# Substitutions in a minibinder against FliJ

The target was the bacterial flagellar protein FliJ.

Target sequence: MNKLGTIGKILQIKEWREEEIEVEVRKLRDAVSAHESRIGSLESAYLDTLDSFNRKQGDGSLRPNEMGIYYSYFYHLQKEMDAMKADLARILAALDIRQNDLVEAHKETRVVETLKDRRTRERAKEESQRERKEMDFLSSTKRRDR

Starting binder: MAEFLYRQLNFIISIAERANESQKPKVKRALENFKKYVERYSDEITEDEYRDMLERAEYYLKKLD

Backbone model:
């Protein structure tokens, strides 16, 4: 295996790693969006329920057993929203870490890409020089045999 | 009572801190109604709790303007 083939394999490995991290970042971003949407929906449900509760309380139409049902539902919604917000915080922290990993992986890929490009140009230059020396030798030899 | 009122207030405030434009009217209404609720049950809380709850509600109402 020549040096250019080895660099090509290393580049392929770096590209696979970069792509792997990109997939993870995309999944985390989708999760953030989904959690934010769900939190918004739960917040709206809480506010609507609270508005209904306050209207019934103000009108005096709220029966004692209904008070308990409202209190339980508020507690349930609060617990669900707290859990969802905690989960979102963990996802955002993970996203930040993986975004930094992606930046580093990209830098590594770019270094290897540059090395591969340079080696390719060096090899082309070496081949051109060999062709010129061969042509010079053939011209010189042909003249002498004459 | 105080415990229940504080749980409601703190939760409304947590929504208010992140409220987008579509949520602001509902949050403002919730805070305004919370103030009325505090007044109705003022006998069941301390004077310090009463002032604290109203001051915090008013602070966030001003921020949502």
């Amino acid at each position: 295996m020549n040096k250019l083939g080895t660099i090509g394999k290393i580049l392929q490995i770096k590209e696979w790693r970069e792509e792997e991290i990109e997939v993870e970042v995309r999944k985390l971003r989708d999760a953030v969006s989904a959690h934010e949407s769900r939190i918004g929906s739960l917040e709206s449900a809480y506010l609507d329920t609270l508005d209904s509760f306050n209207r019934k309380q103000g009108d005096g139409s709220l029966r004692p057993n209904e008070m308990g049902i409202y209190y339980s539902y508020f507690y349930h919604l609060q617990k669900e929203m707290d859990a969802m917000k905690a989960d979102l915080a963990r996802i955002l922290a993970a996203l930040d870490i993986r975004q930094n990993d992606l930046v580093e992986a990209h830098k590594e890929t770019r270094v290897v890409e540059t090395l591969k490009d340079r080696r390719t140009r060096e090899r082309a230059k070496e081949e051109s020089q060999r062709e010129r020396k061969e042509m010079d030798f053939l011209s010189s030899t042909k003249r002498r045999d004459r | 009572m105080a415990e229940f009122l504080y749980r409601q207030l703190n939760f409304i405030i947590s929504i208010a801190e992140r409220a987008n434009e579509s949520q602001k009217p509902k949050v403002k209404r919730a805070l305004e109604n919370f103030k009325k609720y505090v007044e109705r049950y003022s006998d069941e809380i301390t004077e310090d709790e009463y002032r604290d709850m109203l001051e915090r509600a008013e602070y966030y109402l001003k921020k949502l303007d």

All structures and effects described here were computed, and none was confirmed by experiment.

## Q23R and K26R

With Q23R and K26R in the binder's second helix, predicted affinity was far higher. Q23 had hydrogen-bonded to target E43; R23 formed a salt bridge there and hydrogen-bonded to S44 and the G40 backbone. R26 kept the lysine's contacts with target L47 and D48, adding a salt bridge to D51 and a hydrogen bond to the L47 backbone. Arginine's long reach and multiple donors probably suited this acidic stretch, although neither substitution was isolated. This variant became the working design.

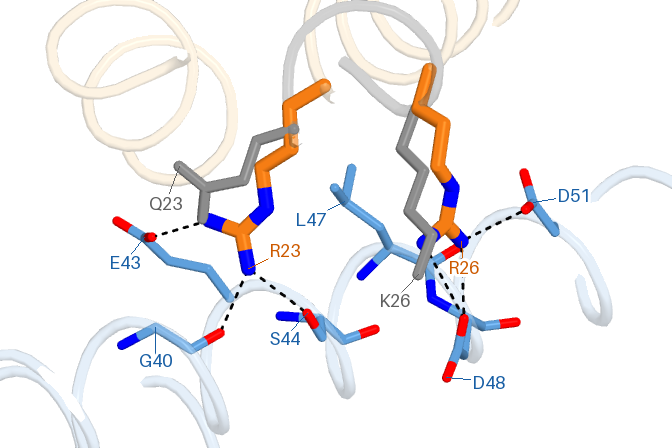
Q23R and K26R beside target G40, E43, S44, L47, D48 and D51, with old side chains gray, new ones orange and target residues blue. Each close-up shows one of several predicted models, with close polar atoms joined by dashes; the text follows the consensus of the predictions, so the two can differ.

## F11T and Y37L

The next variant, F11T with Y37L, was predicted to bind better. In the first helix, T11 gave up the phenylalanine's contact with target M81, stayed against Y46 and Q78, and added a hydrogen bond to Q78. In the second, L37 retained target F53 but lost the tyrosine's contacts with Q57 and Y71. Binder S14 also gained a hydrogen bond to target K85. The new polar contacts may have outweighed the lost packing, but the credit could not be divided. Both substitutions entered the working design.

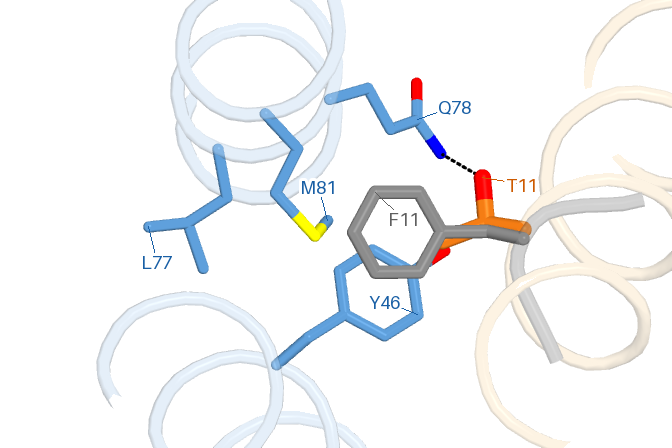
F11T with target Y46, L77, Q78 and M81.

## S14Q and N33Q

S14Q and N33Q left computed binding about the same. Q14 hydrogen-bonded to target K85 as the serine had, while Q33 traded packing against N54 for a hydrogen bond to D51. The longer side chains seemed to offer equivalent contacts, and neither was kept.

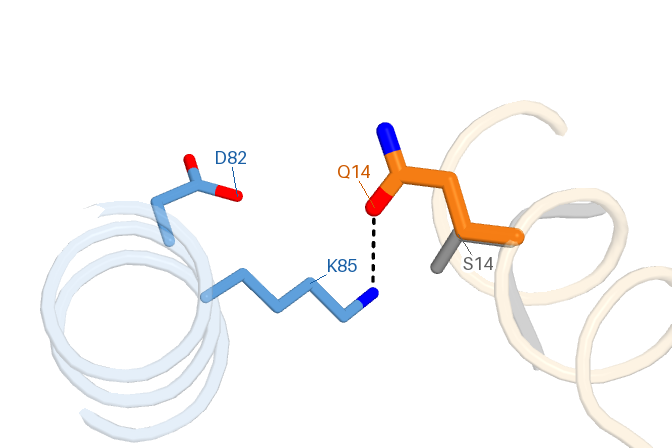
S14Q near target D82 and K85.

## I12L and K28R

Pairing I12L with K28R made little difference to predicted affinity. L12 reached target Y46 as well as L50, but binder R23 and N33 lost their packing against target L47 and N54. Neither lysine nor arginine at 28 engaged the target consistently. The working design stood.

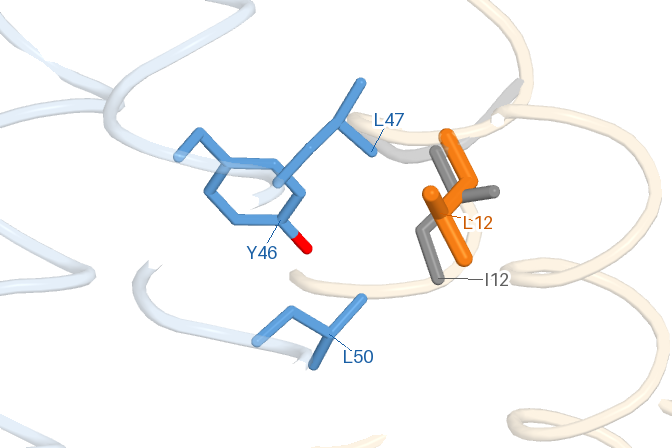
I12L beside target Y46, L47 and L50.

## I12V and I15E

I12V together with I15E was computed to be strongly unfavorable and was dropped. The complex could not be modelled reliably, so the new contacts were unknown. I12 had rested on target L50, and I15 against E43, Y46 and L47. Glutamate at 15 would put a charge against hydrophobic side chains and beside another carboxylate, making it the likelier cause.

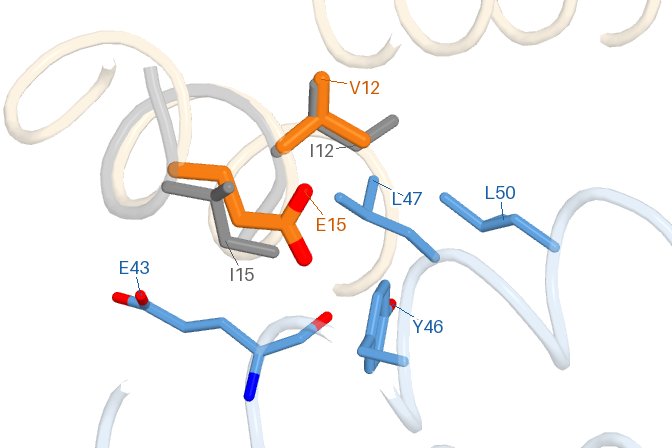
I15E and I12V laid onto the working design's pose, with target E43, Y46, L47 and L50.

## N33Q and R40F

Computed binding hardly moved with N33Q and R40F, which were not retained. Q33 touched target N54 and hydrogen-bonded to D51, while binder R26 lost its salt bridge to D51, perhaps an even trade. F40 lay against target Q57 but could not replace the arginine's hydrogen bond to that backbone.

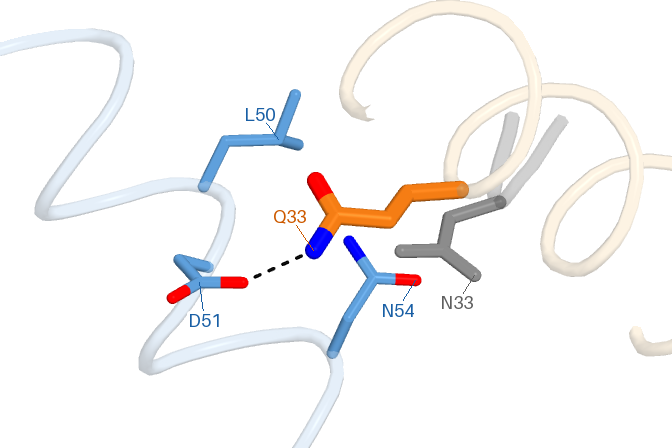
N33Q with target L50, D51 and N54.

## I12L and N33Q

Combining I12L and N33Q was expected to leave affinity much as it was. L12 again added target Y46 to L50, but Q33 only grazed N54, and binder R26 lost its bridge to D51. Glutamine's shifting contacts across variants suggested that it had no settled partner. Neither substitution was adopted.

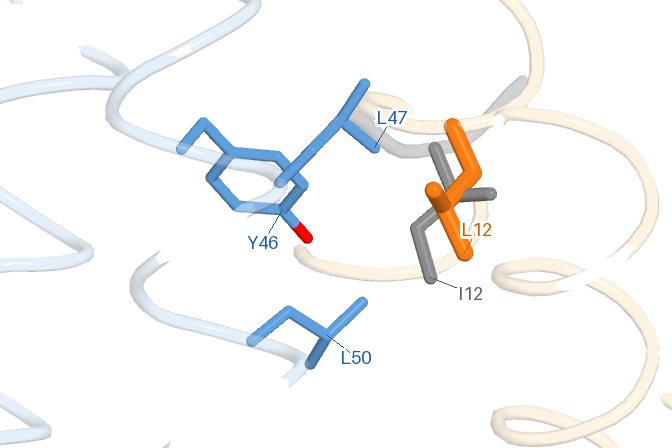
I12L among target Y46, L47 and L50.

## M1K and I12F

The variant carrying M1K and I12F was predicted to bind worse and was set aside. The N-terminal residue was peripheral before and after, just brushing target Y71. F12 contacted target Y46 and L50, but binder I15, N33 and L37 lost their packing against Y46, N54 and F53, respectively. The ring may have been bulky enough to disturb the fit of both helices, though M1K could not be excluded.

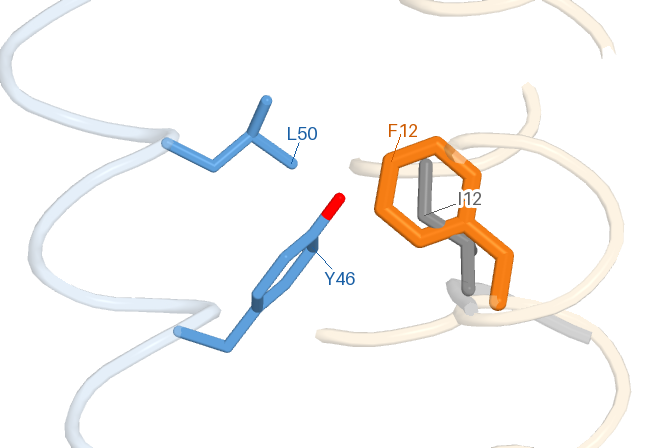
I12F next to target Y46 and L50.

## S14Q and R40F

S14Q with R40F was computed to be roughly neutral, so the working design remained. Q14 preserved the hydrogen bond to target K85, and F40 again touched Q57 without bonding to its backbone. New contacts from binder F4 to target M67 and binder R7 to target Y71 brought no evident gain.

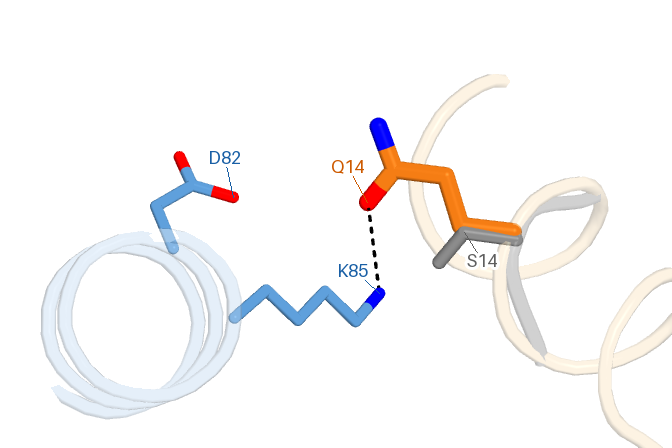
S14Q alongside target D82 and K85.

## F4L and N33Q

Predicted affinity was similar after F4L and N33Q, and neither was carried forward. F4, early in the first helix, had nestled among target F53, Y71 and F74; leucine reached only Y71. Q33 lay against target N54 as the asparagine had. The full aromatic cluster appeared dispensable.

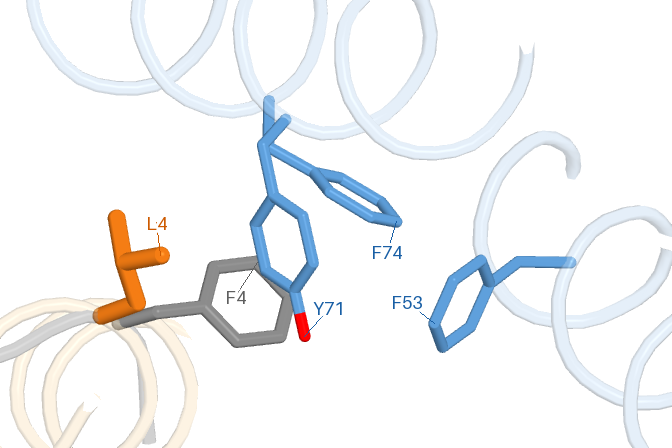
F4L with target F53, Y71 and F74.

## R7F and I12V

R7F and I12V produced no appreciable change in computed binding and were not kept. F7 settled against target Y46, F74, Y75 and Q78, a surface that R7 had only skimmed, while the shorter V12 nearly lost L50. A gain and a loss may have cancelled. That valine was tolerated here pointed further toward I15E as the cause of the earlier drop.

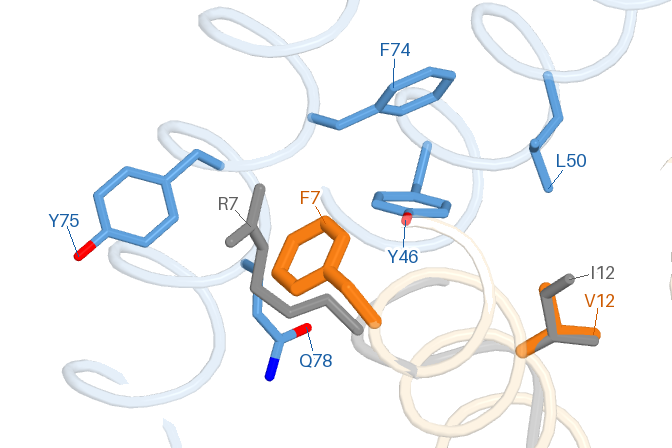
R7F and I12V with target Y46, L50, F74, Y75 and Q78.

## T11F and R23Q

Restoring two starting residues, through T11F and R23Q, was expected to reduce affinity. F11 spread across target Y46, L77, Q78 and M81 but lacked the hydrogen bond to Q78, and binder S14 let go of target K85. Q23 held none of the arginine's contacts with target G40, E43, S44 and L47. Extra packing apparently did not repay the polar losses, although the two reversions could not be separated. T11 and R23 stayed.

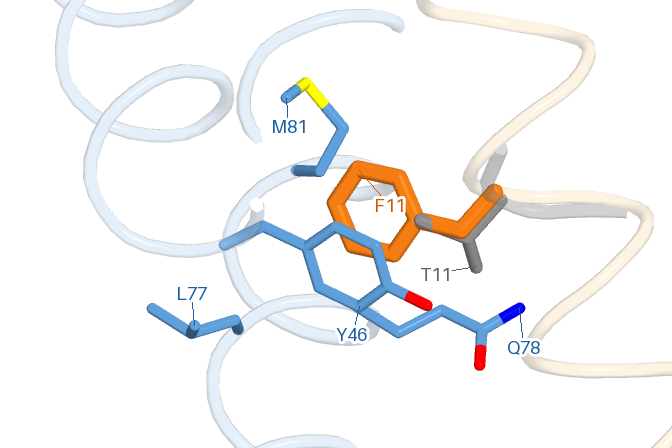
T11F among target Y46, L77, Q78 and M81.

## R18Y and R29K

With R18Y and R29K, the design was predicted to bind about as well as before, and it was not updated. R18 had lain against target I39 and formed a salt bridge with E43, whereas Y18 found no lasting partner. K29 lost only a marginal contact with target D51. Binder R23, which also paired with E43, may have made R18 redundant.

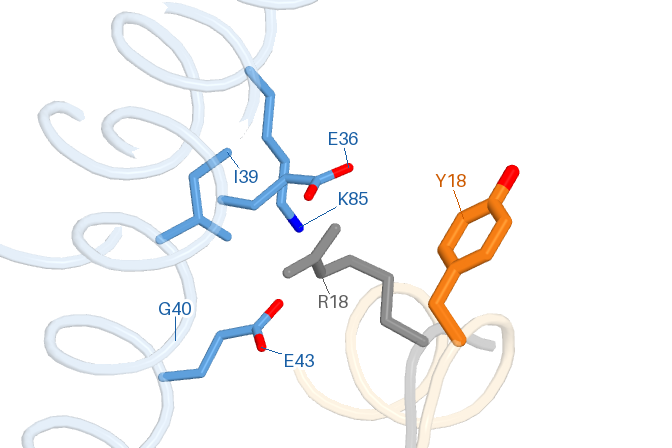
R18Y near target E36, I39, G40, E43 and K85.

## S14R and I15R

Computed binding went down sharply with S14R and I15R, and both were discarded. No trustworthy arrangement of the complex emerged. R14 would replace a hydrogen-bond partner of target K85 with a like charge. R15 might have paired with target E43, but would also bring a bulky charged group against Y46 and L47. Either could have been responsible.

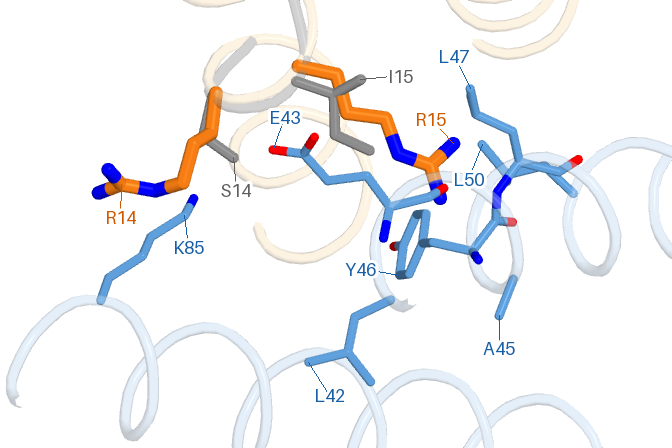
I15R and S14R laid onto the working design's pose, with target L42, E43, A45, Y46, L47, L50 and K85.

## T11L and R40L

T11L and R40L had little effect on predicted affinity and were not adopted. L11 still contacted target Y46 and Q78, and L40 still contacted Q57, but neither side chain could hydrogen-bond. The threonine's bond to Q78 therefore seemed optional, at least with leucine in its place.

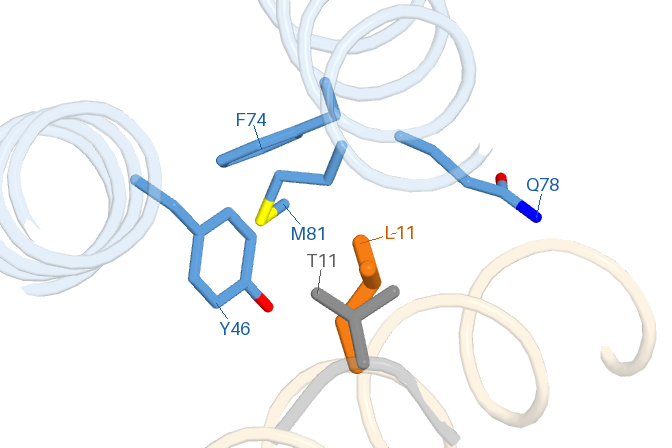
T11L with target Y46, F74, Q78 and M81.

## F4H and L37G

F4H paired with L37G was computed to be about neutral, leaving the working design in place. H4 kept only target Y71, G37 no longer reached F53, and binder T11 lost touch with Q78. The contacts did not explain why these losses cost so little.

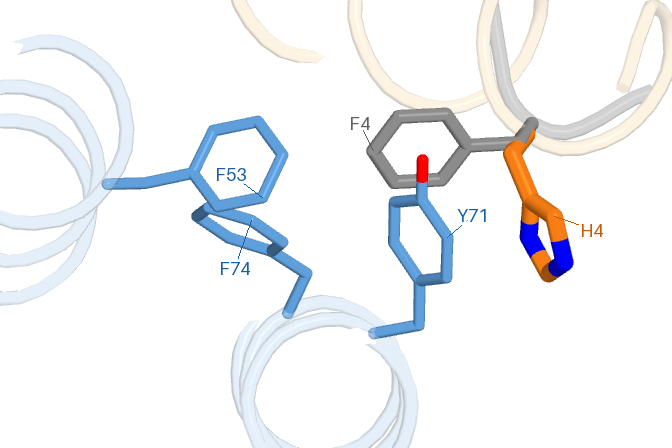
F4H beside target F53, Y71 and F74.

## I15K and N33L

Predicted affinity was far lower with I15K and N33L, which were rejected. The binder could not be placed with any certainty. N33 had rested against target N54, and glutamine had been tolerated there, though leucine was not tried separately. Lysine was another charge where I15 had met target Y46 and L47, so the loss of that hydrophobic contact was the most economical explanation.

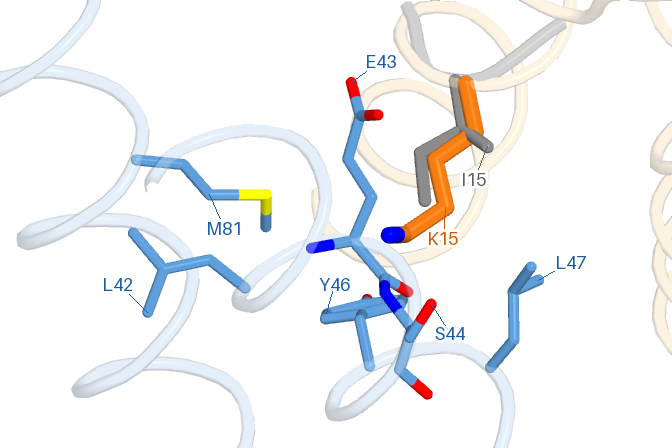
I15K laid onto the working design's pose, with target L42, E43, S44, Y46, L47 and M81.

## Q8V and T11M

Computed binding stayed nearly level with Q8V and T11M. In the first helix, V8 exchanged the glutamine's hydrogen bond to target Y46 and contact with F74 for packing against L50. M11 reached target M81 as well as Y46 and Q78, without the threonine's hydrogen bond. Nonpolar contacts seemed to stand in for polar ones, and neither substitution was kept.

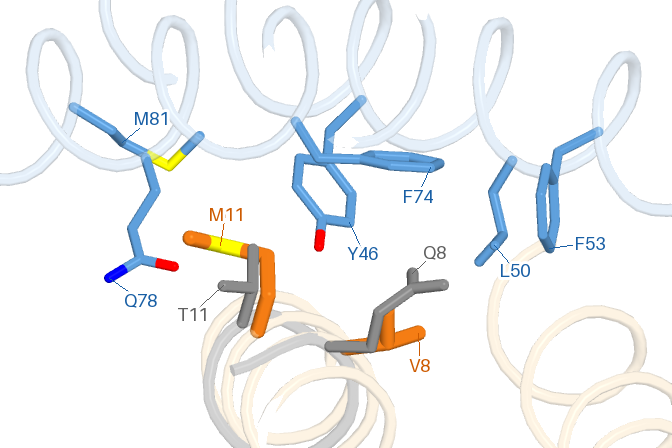
T11M and Q8V with target Y46, L50, F53, F74, Q78 and M81.

## M1Q and F4K

The variant with M1Q and F4K was expected to bind about equally well and was not carried forward. Q1 remained at the fringe, near target Y71. K4 lay along Y71 but lost the phenylalanine's contacts with F53 and F74. This site accepted even a charge, perhaps because the lysine's tip could remain in solvent.

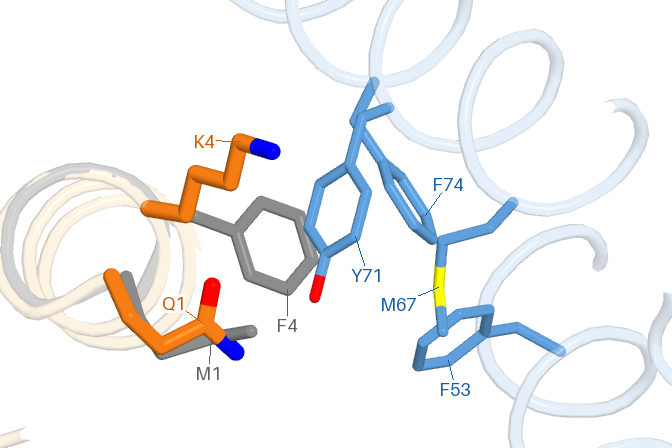
F4K and M1Q with target F53, M67, Y71 and F74.

## The resulting design

The best design carried F11T, Q23R, K26R and Y37L. It was predicted to bind far better than the starting binder, with a confidently modelled interface.

Final binder: MAEFLYRQLNTIISIAERANESRKPRVKRALENFKKLVERYSDEITEDEYRDMLERAEYYLKKLD

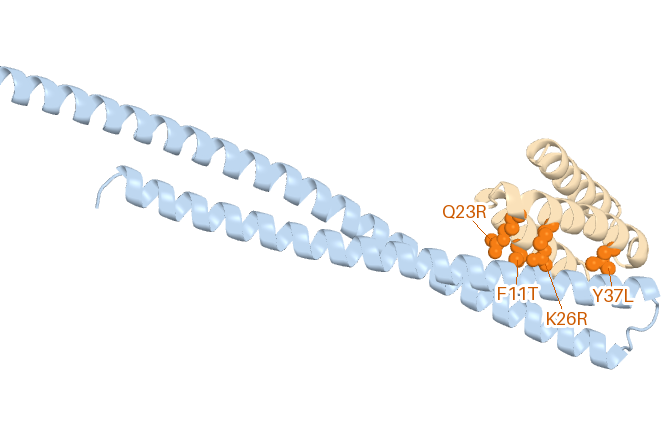
The whole complex, with the target pale blue, the binder pale orange and side chains that differ from the start as orange spheres.

## What FliJ wants from a binder

The predictions favored a hydrophobic center flanked by positive charge. Binder I15 appeared to anchor the center against target Y46 and L47: every variant with a charge there, of either sign, lost much of its computed binding, although each carried a second substitution. Binder position 12, against target L50, accepted isoleucine, leucine or valine, while the variant with phenylalanine was predicted to bind worse. The largest predicted gain came from arginines at binder positions 23 and 26 together, facing target E43, D48 and D51 and bonding to the nearby backbone.

The rest of the interface was more permissive. Binder position 11 accepted threonine, leucine or methionine against target Y46 and Q78, with both comparisons favoring designs that lacked phenylalanine there. Serine or glutamine at 14 supplied a partner for target K85. Binder positions 4, 18, 37 and 40 gave up contacts at little computed cost, and added aromatic packing at 7 brought no net gain in the pairing tried.

The predictions thus favored keeping both arginines and medium-sized aliphatic residues at 12 and 15, and avoiding charge at 15 and, more tentatively, aromatic bulk at 11 and 12.